User: A tryptophan on one of the target's helices lies beside a strand that a binder can pair with. The target is an acetyltransferase (GNAT) domain-containing protein from Paraburkholderia, and the design is a 66-residue minibinder.

Target: MSQHRTLFSVCSVPAEWVYPLRSAVLLEGRSDSCRFRGDDEASTLHLAVYQDERIVAVATVCREALSGSVSDAEWRLRGIAVEEGLRGYGLGRLLVKLCLDHVQKEGGRLAWCTARETARKFYELLDFVSFTPPFTLPSRAGVRFYEMHHVLPGGHGPDVD

Starting design: MTEREREYRRNRRNGRRIAAVVARLAAEDPDLERLGILEKEVPDRTAPSGRRHNLFPVPFFLAPRR

Here is the predicted structure of the unmutated complex.
Amino acid sequence: MSQHRTLFSVCSVPAEWVYPLRSAVLLEGRSDSCRFRGDDEASTLHLAVYQDERIVAVATVCREALSGSVSDAEWRLRGIAVEEGLRGYGLGRLLVKLCLDHVQKEGGRLAWCTARETARKFYELLDFVSFTPPFTLPSRAGVRFYEMHHVLPGGHGPDVD
Amino acid sequence: MTEREREYRRNRRNGRRIAAVVARLAAEDPDLERLGILEKEVPDRTAPSGRRHNLFPVPFFLAPRR
Repeated sequence: MSQHRTLFSVCSVPAEWVYPLRSAVLLEGRSDSCRFRGDDEASTLHLAVYQDERIVAVATVCREALSGSVSDAEWRLRGIAVEEGLRGYGLGRLLVKLCLDHVQKEGGRLAWCTARETARKFYELLDFVSFTPPFTLPSRAGVRFYEMHHVLPGGHGPDVD
Repeated sequence: MTEREREYRRNRRNGRRIAAVVARLAAEDPDLERLGILEKEVPDRTAPSGRRHNLFPVPFFLAPRR
């Protein structure tokens, strides 16, 4: 049986174009929390993958240190969402790699994310590592989260200081 | 320089960067059938408001994982 190939395109998009899928997949349809800090910064990258005229996957990467301040060195990956029927194609992997390239090209040294437990292996296969124990949030009872990071070439990685 | 001009330059730069990454991954991914480059033209994208954007979309294809 020949292997099926699916045709897509990917581009950067304005922030508001990522909101519907971000809301539908990550936020259970809540639109009042679909905006993230850093969405409107000039250096922020929002990616959308299209199938025909429909956005089927999105991701965002913006400058944000773990402390929440603006940082040229530390970048946050968030809002990675893939339409349910299109998982298994590798779209999420592609989007993360595109985000990491953006971080490197912008002079960033570290990319980090807050990952649901169900996404932990996805990020581990992309060479992210957990750097906190699992935690919960009051607004999302029963869901465990991890802080995970990826050090980029020239980044401040495992320093022998 | 206008915001429209800044947006255009940013989108073009992003498109060039994206195209380069897609090309690199297609060449280096051990699952070569998973990602490939198309020379097929793709239409530019229009905002839901009808405002035109020059987004420089990069076409590609993927096969699902086994």

How do they meet?

Model: All structures and binding effects here come from computation, not measurement. The binder's fourth strand pairs with target T6, F8 and V10. Its helix lies against target C11, L47 and L98, while binder A47, P48, H53 and L55 gather around that tryptophan, W17.

User: What happens in the first trial, with the binder replacements A47→G and F60→M?

Model: The rank is about the same, so the start remains the working design. G47 gives up target W17. M60 loses the backbone pairing with target F8 and the packing against V10, V49, L91 and L94. The pose shifts, and binder E33 gains a salt bridge to target R5, which may partly compensate.

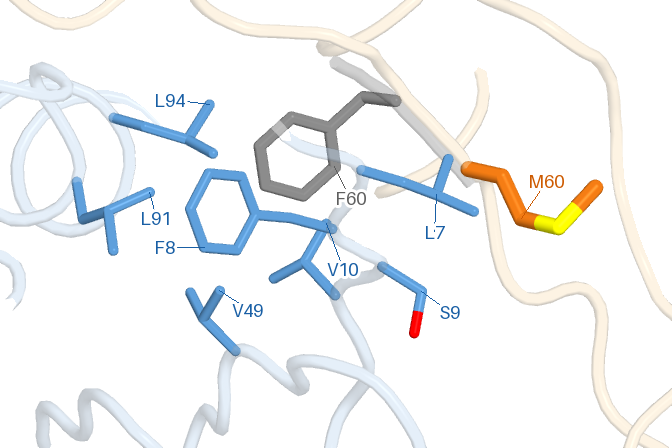
F60→M, with the old side chain gray, the new one orange, and target residues including F8, V10 and L94 blue. In every panel, a dashed line is a polar contact in that particular model; only those that persist from model to model count as bonds in the text.

User: What about F61→V with P64→L?

Model: This pair is predicted to improve binding and becomes the working design. V61 keeps target R5 and L7 and adds T6. L64 keeps target Y89, packs against T6 and forms a backbone hydrogen bond with H4. Unlike proline, leucine has a backbone NH, which may extend the strand pairing, though neither replacement is tested alone.

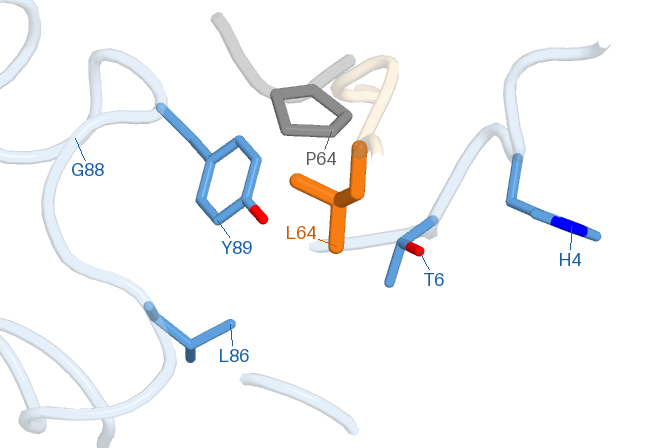
P64→L beside target H4, T6 and Y89.

User: And V42→N with P59→M?

Model: It ranks better, and both carry forward. P59 only grazes the target strand, whereas M59 rests on L7 and S9, plausibly because it is longer and better suited to a strand. N42, where valine has no lasting contact, just brushes target W17. Binder T46 also gains target E16.

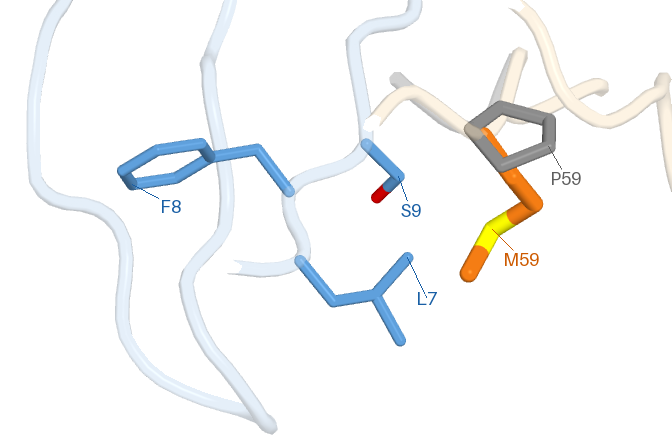
P59→M beside target L7, F8 and S9.

User: How do R10→S and L62→P fare?

Model: They rank far worse. S10 loses arginine's contact with target A42. P62 still touches target F8 and Y89 but loses L91 and the backbone hydrogen bond with T6. Proline cannot donate that bond, a likely reason for the drop. The pose shifts too, separating binder D44 from target W17.

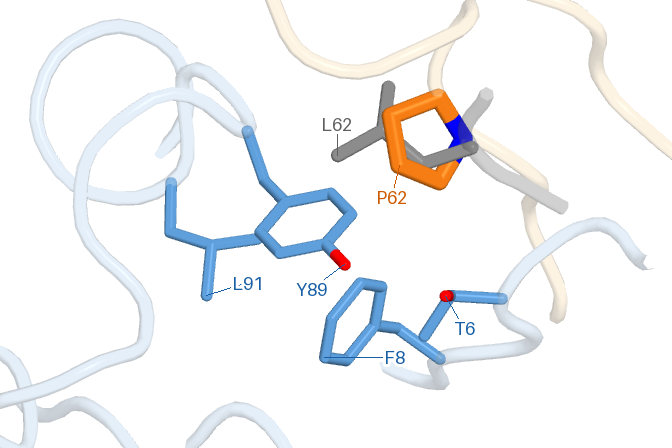
L62→P among target T6, F8, Y89 and L91.

User: What do M59→N and R66→I do?

Model: They are predicted to impair binding. The shorter, polar N59 only skims target L7 and S9, where methionine packs. I66 reaches target H4, which arginine does not, but that apparently cannot offset the losses, including binder D44's hold on target W17.

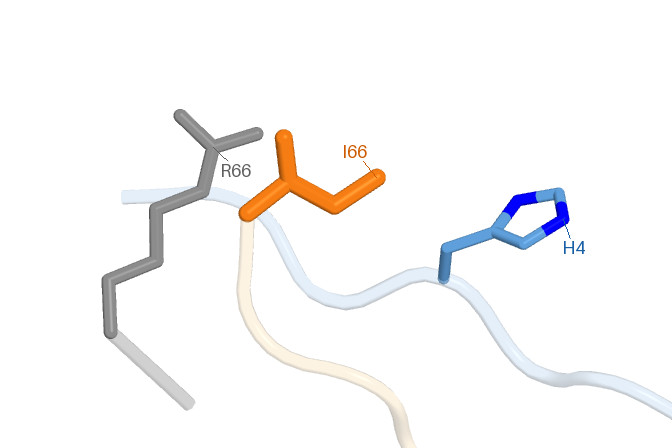
R66→I near target H4, with the old binder laid onto the new pose.

User: And R13→Q with E33→K?

Model: The result is a poorer predicted binder. R13 rests against target D159, while Q13 merely grazes E106. K33 loses the salt bridge to target R5, as expected when an acid becomes a base. New salt bridges from binder D29 and D31 to target K97 and R93 do not rescue it.

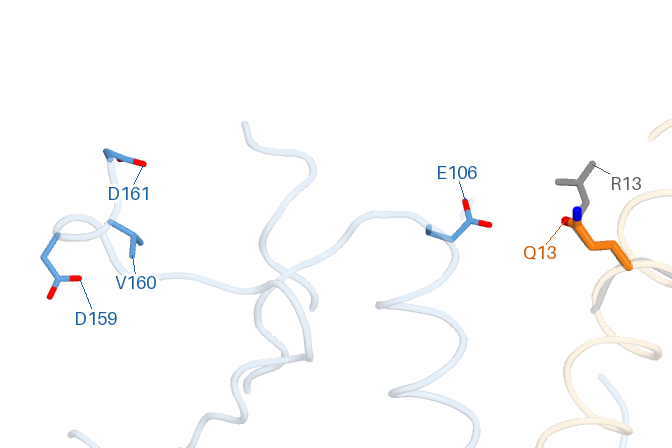
R13→Q near target E106 and D159.

User: What comes of V22→Q and R66→F?

Model: The design ranks far worse. Q22 loses valine's faint contact with target L94, and F66 settles on Q3 instead of brushing M1, S2 and Y89. The pose shifts, pulling binder D44 and T46 off target W17 and E16. The small local changes hardly explain so large a drop.

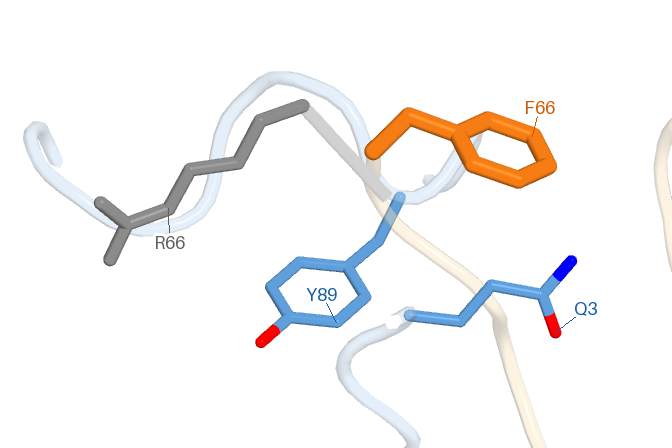
R66→F near target Q3 and Y89.

User: How about P30→I with V61→I?

Model: That is computed to be unfavorable. Neither residue at position 30 holds on to the target, and I61 touches target R5 and L7 just as valine does. The contacts leave this outcome unexplained.

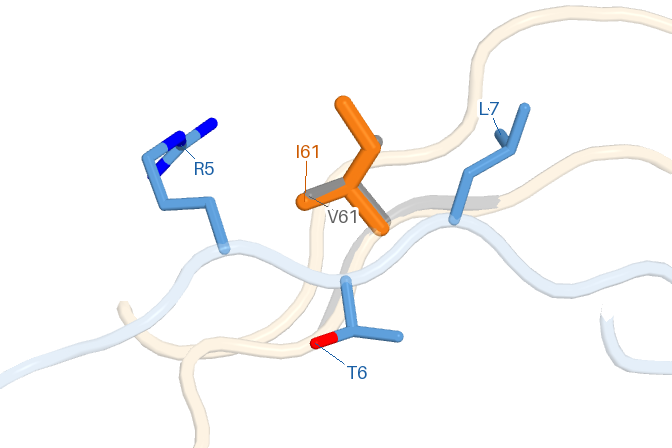
V61→I beside target R5, T6 and L7.

User: And R10→Y with R17→K?

Model: It ranks worse. Y10 only brushes target A42, where arginine packs. Binder K17 keeps target K105 and hydrogen-bonds to H102, but loses the salt bridges to E106 and D159. Positive charge alone may be insufficient without arginine's reach and broad tip.

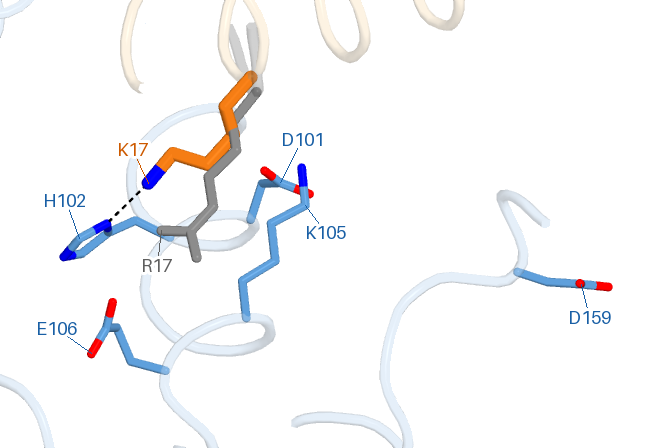
R17→K near target H102, K105, E106 and D159.

User: What is the effect of N14→R and M59→V?

Model: Predicted binding is essentially unchanged, and the working design stays. R14 keeps asparagine's contacts with target S12 and L45 and adds hydrogen bonds to the backbone of A42 and T44. The shorter V59 holds target L7 but loses S9. Gain and loss may cancel.

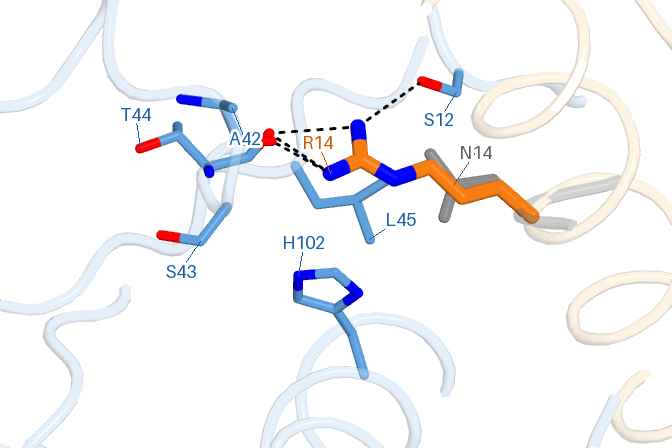
N14→R among target S12, A42, T44 and L45.

User: What about R17→E with V58→A?

Model: Together they are predicted to impair binding. Binder E17 forfeits the salt bridges to target E106 and D159 and brings negative charge near D101, suggesting repulsion. A58 preserves valine's backbone pairing with target V10, so the charge reversal is the likelier cause.

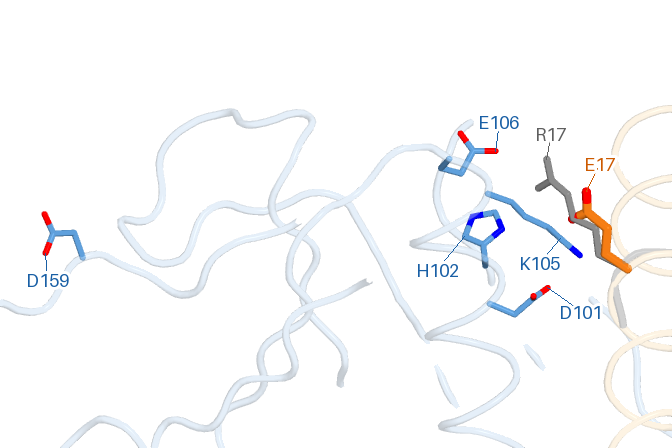
R17→E near target D101, E106 and D159.

User: And R17→N with L64→F?

Model: This makes a poorer predicted binder. Binder N17 still touches target K105, but it is short and neutral, and the salt bridges vanish. F64 keeps the backbone bond to target H4 and contact with Y89, trading packing on T6 for H4. Every replacement of R17 so far loses E106, though each comes with another change.

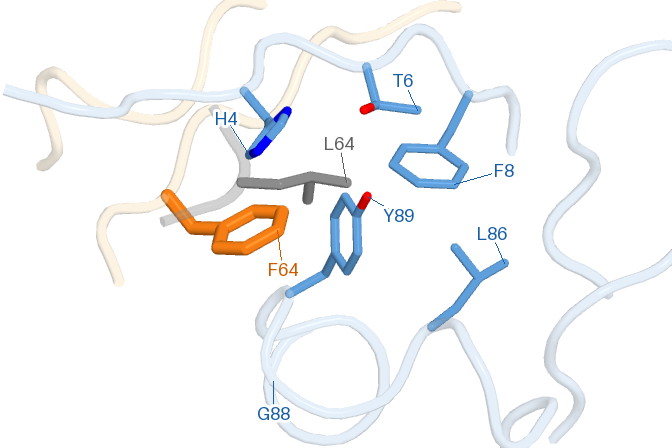
L64→F near target H4, T6 and Y89.

User: How does F60→Y with A63→D compare?

Model: It ranks worse. Y60 retains the pairing with target F8 and most of the packing, but loses L91; its hydroxyl may suit this hydrophobic patch poorly. D63 gives up alanine's contact with target Q3 and only skims H4 and R5.

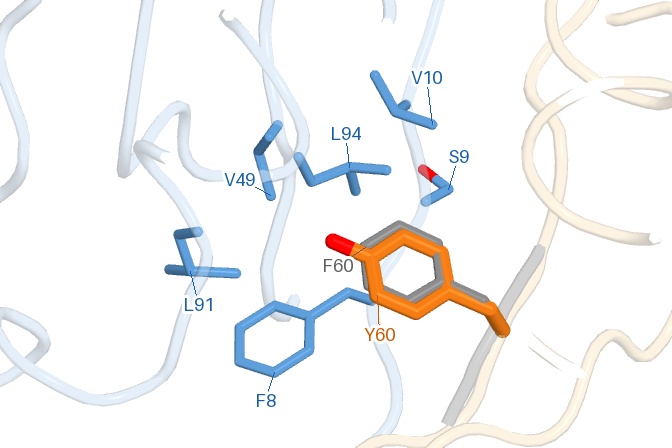
F60→Y among target F8, V10, L91 and L94.

User: What happens with R34→F and N42→V?

Model: The pair is computed to be favorable and joins the working design. V42, the starting residue restored, now packs against target W17, which asparagine only brushes; a nonpolar side chain plausibly suits the ring. Position 34 has no stable target contact either way, so any effect is probably indirect. Binder L64 and R65 also engage target G88, while N14 loses its hydrogen bond to target S12.

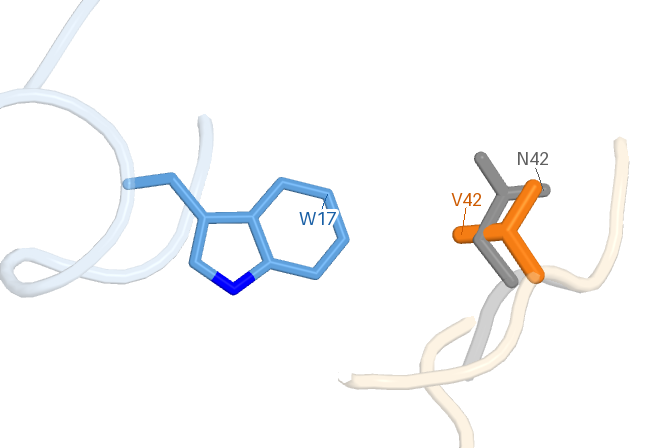
N42→V beside target W17.

User: And R24→E with V61→L?

Model: It ranks about level, so neither is kept. E24 loses a faint contact with target D101, and L61 covers target R5 and L7 as valine does. Binder L64 gains target T6 and F8 but loses G88 and its backbone bond to H4, perhaps an even trade.

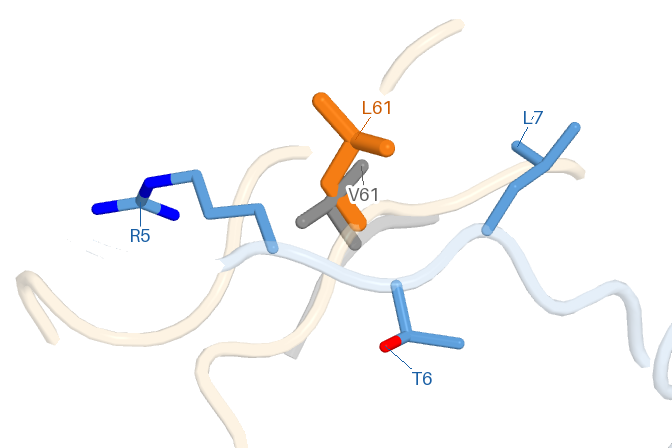
V61→L beside target R5, T6 and L7.

User: What do R10→M and T46→L give?

Model: They give a poorer predicted binder. M10 grazes target A42 much as arginine now does. L46 leaves target E16 for W17 and P20, the pose shifts, and binder H53 loses target P14 and W17. The larger leucine may displace its neighbors around the tryptophan.

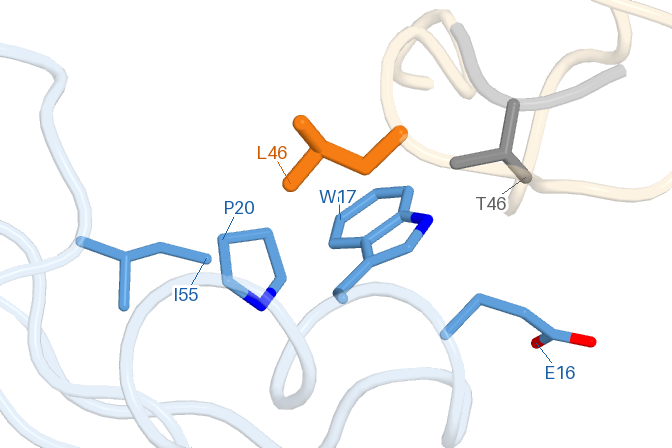
T46→L near target E16, W17 and P20.

User: Which design is best overall?

Model: The working design formed by R34→F and N42→V ranks far better than the start, with a confidently predicted interface. Its net replacements are R34→F, P59→M, F61→V and P64→L.

Final design: MTEREREYRRNRRNGRRIAAVVARLAAEDPDLEFLGILEKEVPDRTAPSGRRHNLFPVMFVLALRR

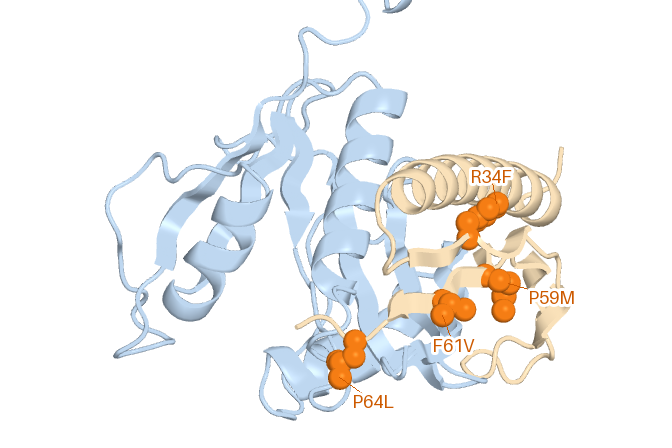
The whole final complex, with the target pale blue, the binder pale orange and side chains that differ from the start as orange spheres.

User: What does this target want from a binder?

Model: The predictions favor a strand whose backbone pairs with target V10, F8, T6 and H4 through binder positions 58, 60, 62 and 64. Its side chains are nonpolar: M59 and V61 over target L7, F60 and L62 against F8 and L91, and L64 on Y89. Methionine at 60 and valine at 59 appear tolerated in the pairs tried.

On the binder helix, the predictions favor hydrophobic I18 and V21 against target L98, and arginine at 17 to meet E106. Acidic binder E33 complements target R5. Target W17 is enclosed by binder V42, H53 and L55, with D44 hydrogen-bonding to it.

The predictions disfavor proline in the pairing strand, asparagine at 59, tyrosine at 60, leucine at 46, and loss of R17 or E33. Since the replacements come in pairs, each individual preference remains an inference.